The target was a thioesterase domain-containing protein from Dikarya.

Target sequence: MTLKNDLASKRRRTRSDYPFHIEYQTRWLDNDMYSHLNNTIYPVLFDSIVNTYLIKHCRLNPFTRSSSSSSNTNSGSSATQIGIIVSAFCDYFASVSFPDVLDLGLRVSKLGSSSVTYEVGVFRKGEEDVKVVGGYTHVFVPRETMRPVKGGMEGRIREGLEKLVVDGSNESKPKL

Starting minibinder sequence: SLSEEEKEKKIEEMAREMAKYFVEYKRNIGSERAQEAFDKAMKIYGAAALIFGDPEDMQEFLRKLVRYVLEEAAQ

Modelled complex:
Amino acid sequence: MTLKNDLASKRRRTRSDYPFHIEYQTRWLDNDMYSHLNNTIYPVLFDSIVNTYLIKHCRLNPFTRSSSSSSNTNSGSSATQIGIIVSAFCDYFASVSFPDVLDLGLRVSKLGSSSVTYEVGVFRKGEEDVKVVGGYTHVFVPRETMRPVKGGMEGRIREGLEKLVVDGSNESKPKL
Amino acid sequence: SLSEEEKEKKIEEMAREMAKYFVEYKRNIGSERAQEAFDKAMKIYGAAALIFGDPEDMQEFLRKLVRYVLEEAAQ
Repeated sequence: MTLKNDLASKRRRTRSDYPFHIEYQTRWLDNDMYSHLNNTIYPVLFDSIVNTYLIKHCRLNPFTRSSSSSSNTNSGSSATQIGIIVSAFCDYFASVSFPDVLDLGLRVSKLGSSSVTYEVGVFRKGEEDVKVVGGYTHVFVPRETMRPVKGGMEGRIREGLEKLVVDGSNESKPKL
Repeated sequence: SLSEEEKEKKIEEMAREMAKYFVEYKRNIGSERAQEAFDKAMKIYGAAALIFGDPEDMQEFLRKLVRYVLEEAAQ
């Protein structure tokens, strides 16, 4: 793992680097009333797109109360795994503010047996340059034990996350 | 389970700690120290999401977080 050109590579992210996207309309309270961007919004943005994907494409409900989709008709359902945040990062290149509309992109930069590292690209609608590249690492554990299991994350979670893995060697755009 | 008073105290303690790390992050953007601060802040956020499962409690946590970041940054 080399970090030599990590920031340079991240600064050049485009929307096509992210297989999954959502749109977010910034709100008046998202801004720092102090005169510039409220950085507290980025954890919320990252968590929002990650959980949107987990609910929609991995059938995982992060809100611990039994949802009708996971326990409604399946009396023999296994316990639901949850993601524990064990590390995070946020590379800030430029600001955004109200009333910007943001495009959020999601990819998986590393997928292990029980772990996944998400990368989120934050773009201002109508502009090509990425403003923020951040994210975090989940470790999936059963809620009851809070420890990774030998078989790793549940298959439905892994299958959904595999669709977000981007092969950097296939996406290389050399030229000059 | 936590009493209402204990929960409110926990919300304040965690929001203040997270706010400290966010201000540190903001003041050190471009350095490894900023990344370490963001890492610590995000871990607190994740813990809060697990501890405060009620959406109203999590909203109160986020509201206090924004308030305390502004207070800390005004130093």

Nothing was measured in the laboratory; all structures and effects on binding were computational predictions.

The F22Y mutant was predicted to bind far less tightly than the starting design, which served as the template. Binder F22, in helix 1, had rested against target N39, T40 and P43, whereas the mutant could not be placed reliably on the target. This site may have lacked room for the added hydroxyl.

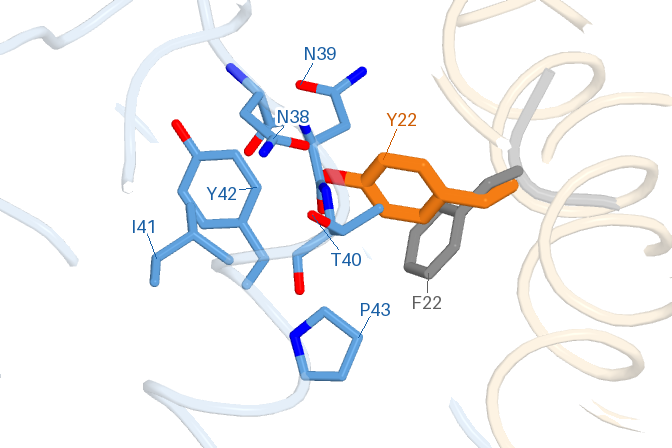
F22Y overlaid on the template's pose near target N39, T40 and P43, with the old side chain gray, the new one orange and target residues blue. The close-ups each come from a single predicted structure, whose polar contacts are dashed; a bond that most other predictions lack is treated as absent in the text.

Carrying A74K, the binder was expected to bind about as well as the template, which was retained. Neither alanine nor lysine at this helix 3 position touched the target consistently. A contact appeared elsewhere, between binder L50 and target I82, without evident benefit.

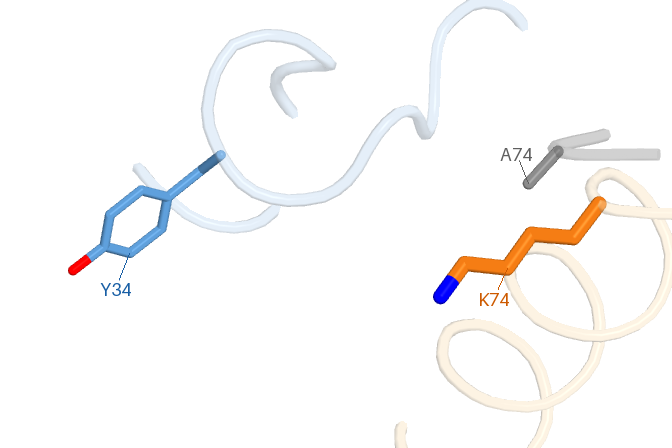
A74K, shown with target Y34.

With F38L engineered into helix 2, the binder was modelled as a much looser partner. Binder F38 had lain among target P43, F46, A88, F89 and C90, and leucine gave no dependable binding mode. Although hydrophobic, leucine probably could not cover this patch as the flat aromatic ring had.

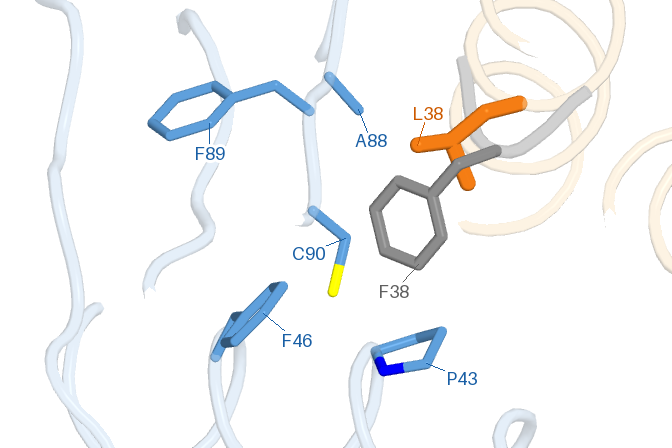
F38L among target P43, F46, A88, F89 and C90.

M18R was evaluated for its effect on binding, and the prediction was strongly unfavorable. Binder M18, in helix 1, had leaned on target P43, but the arginine mutant's position was uncertain. A charged group was presumably a poor replacement for methionine beside the nonpolar proline ring.

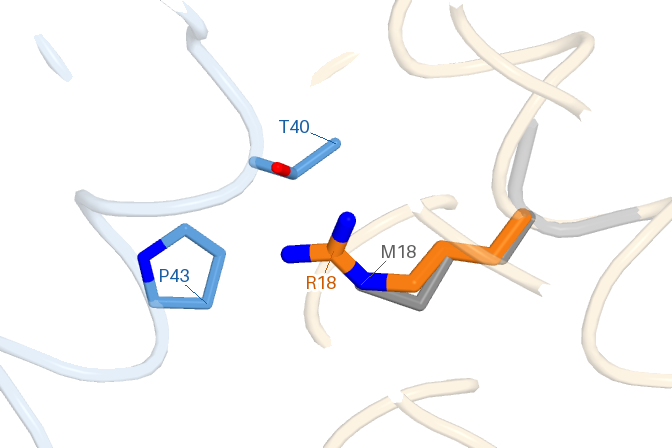
M18R overlaid on the template's pose, with target T40 and P43.

The L62I mutant's predicted affinity was maintained, and the template was unchanged. Binder L62, in helix 3, had packed against target V44, which isoleucine only grazed, while binder L50 and P55 gained contacts with target I82 and F63, respectively. Either the V44 contact mattered little or these gains offset its weakening.

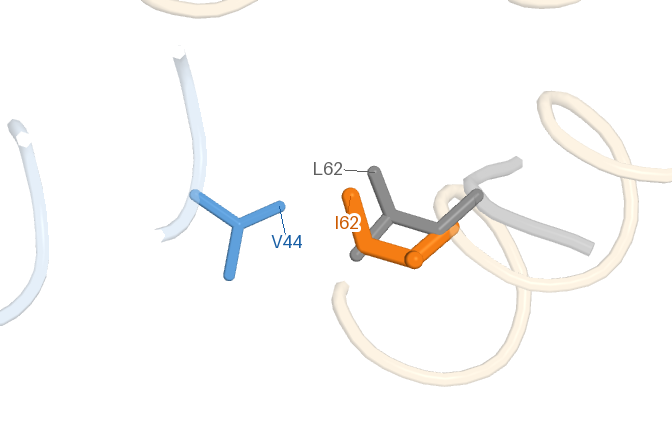
L62I beside target V44.

K43H sharply lowered the computed affinity. Binder K43, in helix 2, had lain against target V86 and hydrogen-bonded to its backbone; with histidine, no reliable complex emerged. The shorter, stiffer ring may have fitted poorly where the flexible lysine chain had run along the target strand.

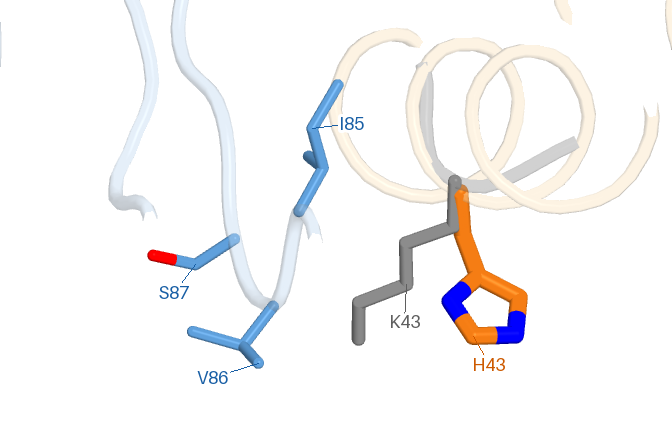
K43H overlaid on the template's pose, with target I85, V86 and S87.

The Q35F mutant was predicted to bind less tightly than the template. Binder Q35, in helix 2, had formed hydrogen bonds with target D91 and the backbone of target C90. Phenylalanine has no polar group to replace them, which may explain why the mutant had no well-defined placement.

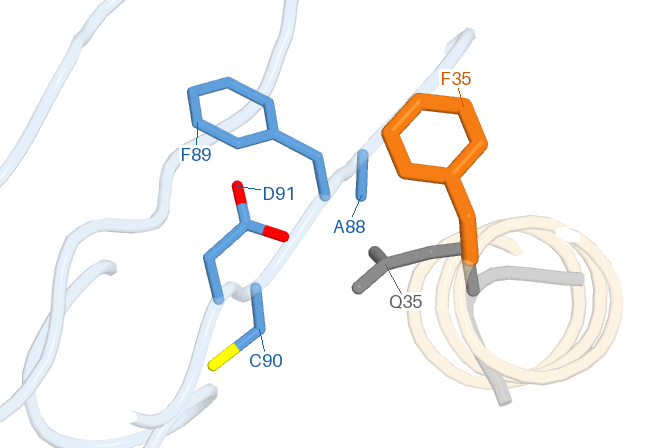
Q35F beside target A88, F89, C90 and D91.

Carrying F38M and L70D, the binder was expected to be far weaker than the template. The mutations removed the binder's ring from the patch around target F46 and F89 and put an acid in helix 3, where binder L70 had brushed target D32 and M33. No trustworthy pose resulted. Lost packing and repulsion from target D32 were both plausible causes, but could not be separated.

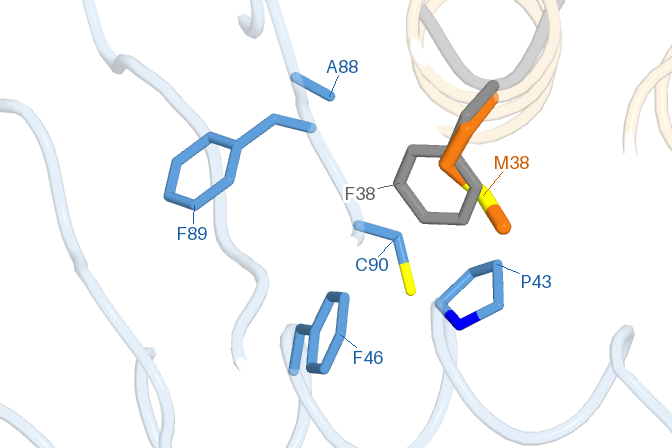
F38M overlaid on the template's pose, with target P43, F46, A88, F89 and C90.

With Q35Y introduced, the binder was modelled as an essentially unchanged partner, and the template kept glutamine. Tyrosine lost the bond to the target C90 backbone, but still hydrogen-bonded to target D91 and packed against target L3 and D91. The contrast with phenylalanine suggested that a ring was tolerated here if it carried a hydrogen-bonding group.

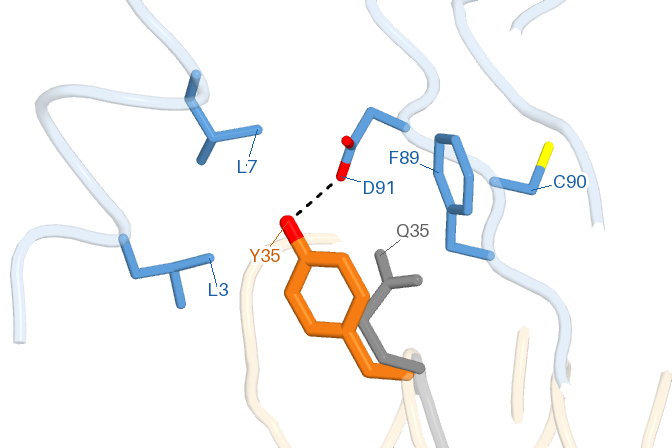
Q35Y with target L3, C90 and D91.

When F38W was evaluated, the computed effect was strongly unfavorable. The packing of binder F38 against target P43, F46, A88, F89 and C90 gave way to an unresolved binding mode. Aromatic character alone thus seemed insufficient, and the indole was probably too large.

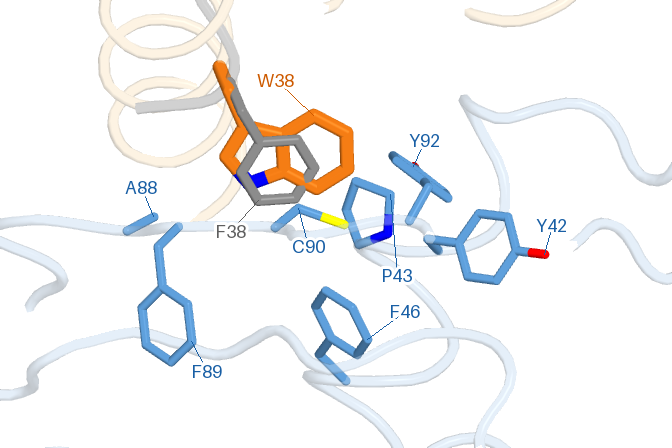
F38W among target P43, F46, A88, F89 and C90.

The predicted affinity of the F38L, Y45E double mutant decreased greatly. Binder Y45, in helix 2, had rested on target P43 and D47 and hydrogen-bonded to the latter, and the mutant could not be positioned with confidence. Glutamate might repel target D47, but F38L alone had been very damaging, so the cost of Y45E remained unknown.

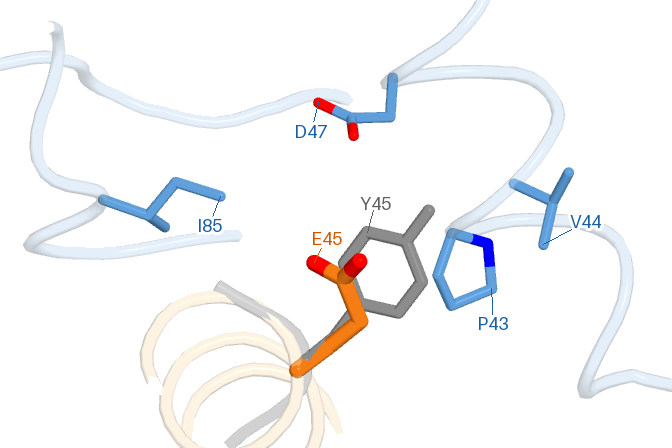
Y45E overlaid on the template's pose, with target P43, V44, D47 and I85.

F38I steeply lowered the modelled affinity. No credible arrangement replaced the phenylalanine's contacts around target F46 and F89. The smaller, branched isoleucine fared like leucine, supporting the inference that this patch required a particular shape as well as hydrophobicity.

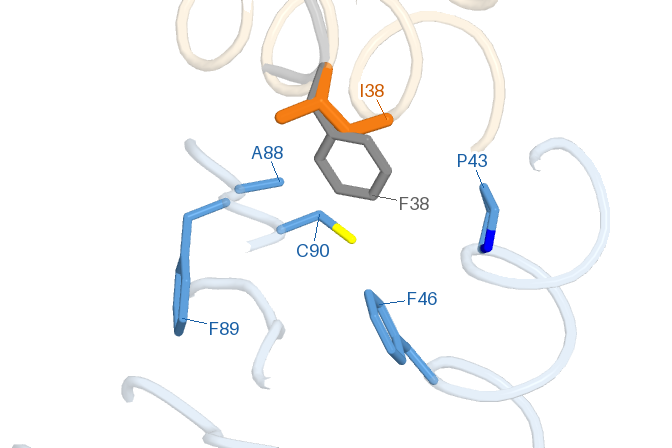
F38I overlaid on the template's pose, with target P43, F46, A88, F89 and C90.

The L70R mutant was predicted to bind far more tightly and became the new template. Binder L70 had only skimmed target D32 and M33, whereas arginine hydrogen-bonded to the D32 backbone. Binder V66, a helical turn away, also came to rest on both residues. The long hydrogen-bond donor probably anchored this end of helix 3, and its positive charge may have suited the nearby aspartate.

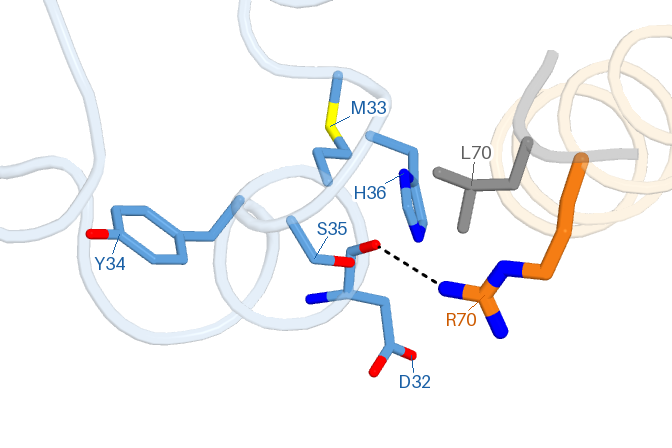
L70R with target D32, M33, Y34, S35 and H36.

Carrying D39Y, the binder was expected to be much weaker than the L70R template. Binder D39, in helix 2, had hydrogen-bonded to the backbone of target A88. Tyrosine bonded instead to the target V86 backbone and spread over V86, S87 and A88. Meanwhile, binder K43 lost both its bond and its packing with V86, and binder I29 lost contact with target Y92. The bulky ring apparently made its own contacts at the expense of existing ones.

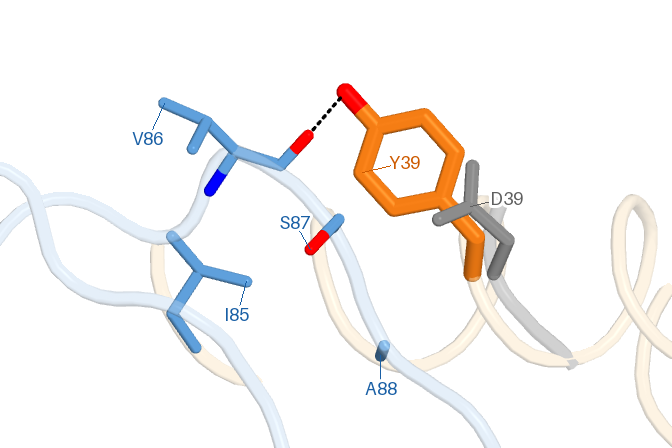
D39Y along target I85, V86, S87 and A88.

With F22V and Y25Q engineered together into helix 1, the binder was modelled as a tighter partner, and both mutations joined L70R in the template. Valine kept the contacts with target N39 and T40 but no longer reached P43. Binder Y25 had only lightly touched target N39, C90 and Y92 in the preceding template, whereas glutamine hydrogen-bonded to N39 and Y92 and lay against Y92. Elsewhere, binder L50 met target I82, and binder V66 lost its packing on target D32. The new hydrogen bonds offered a plausible explanation, but neither mutation was tested alone.

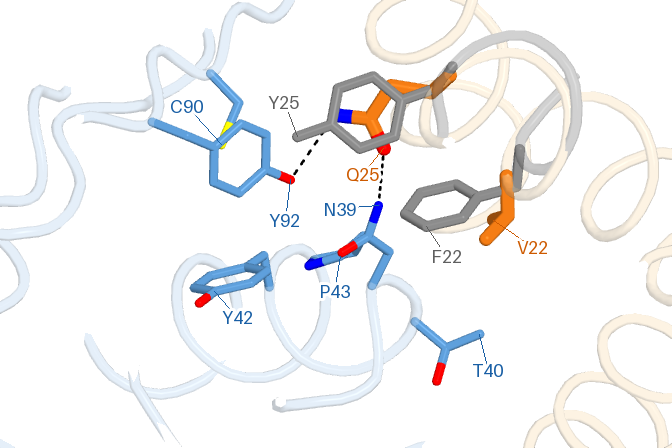
F22V and Y25Q with target N39, T40, P43, C90 and Y92.

D39S was evaluated on this template, and the prediction was neutral, so aspartate was retained. Serine preserved the hydrogen bond to the target A88 backbone and also packed against that residue, suggesting that a small polar side chain sufficed without a charge. Binder K43 lost its bond to the target V86 backbone, which therefore seemed dispensable in this setting.

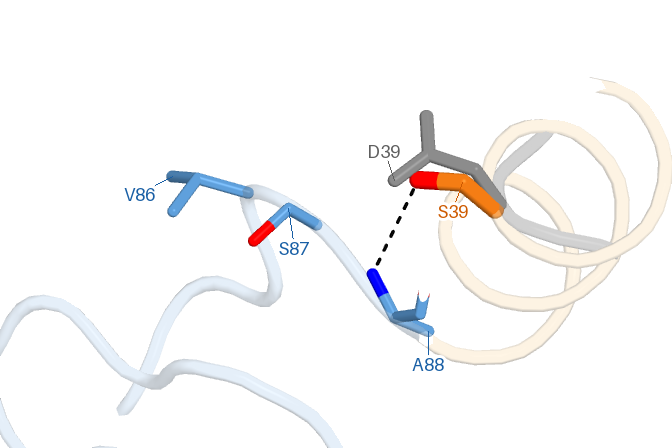
D39S beside target V86, S87 and A88.

Together, I29H and G53W greatly lowered the predicted affinity. Both lay in binder loops, where I29 had packed against target Y92 and G53 had made only glancing contact with target F63 and R65. The mutant had no reliable pose. Histidine may have weakened a hydrophobic contact, or tryptophan may have crowded the target or strained a loop that needed glycine, but neither effect was isolated.

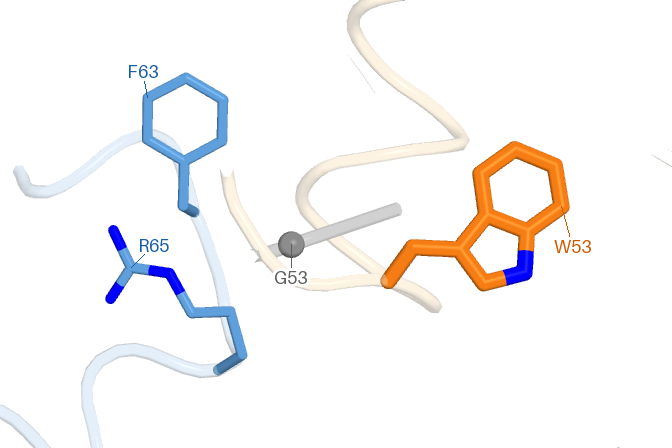
G53W overlaid on the template's pose, with target F63 and R65.

The best design overall carried F22V, Y25Q and L70R. Its interface was modelled with confidence, and it was predicted to bind far better than the starting design.

Final sequence: SLSEEEKEKKIEEMAREMAKYVVEQKRNIGSERAQEAFDKAMKIYGAAALIFGDPEDMQEFLRKLVRYVREEAAQ

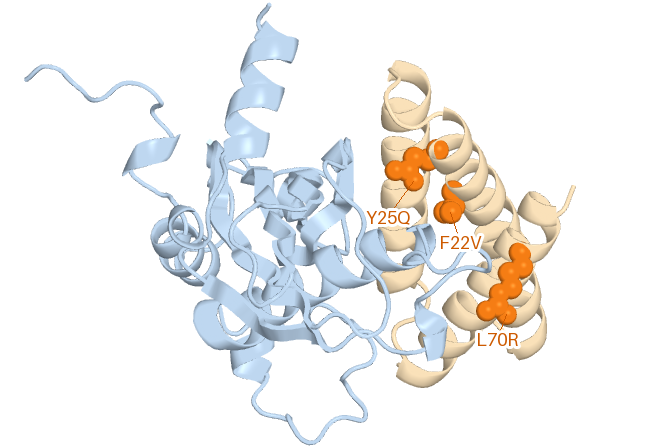
The final complex, with the target pale blue, the binder pale orange and the side chains changed by F22V, Y25Q and L70R as orange spheres.

Overall, the predictions favored a hydrophobic center on binder helix 2, with phenylalanine at position 38 against target P43, F46, A88, F89 and C90. Binder M18, M42 and Y45 also gathered around target P43, while binder L65 and V69 covered target T40, and binder I29 and L50 met target Y92 and I82. Of these supporting residues, only M18 was mutated alone.

Around that center, the predictions favored hydrogen-bonding side chains on the binder: arginine at 70 for the target D32 backbone, glutamine or tyrosine at 35 for target D91, aspartate or serine at 39 for the target A88 backbone, and lysine at 43 along target V86. Glutamine at 25, reaching target N39 and Y92, was favored in combination with valine at 22. The binder changes to avoid were replacing F38 and introducing arginine at 18, tyrosine at 22 or 39, phenylalanine at 35, histidine at 43, or histidine at 29 together with tryptophan at 53.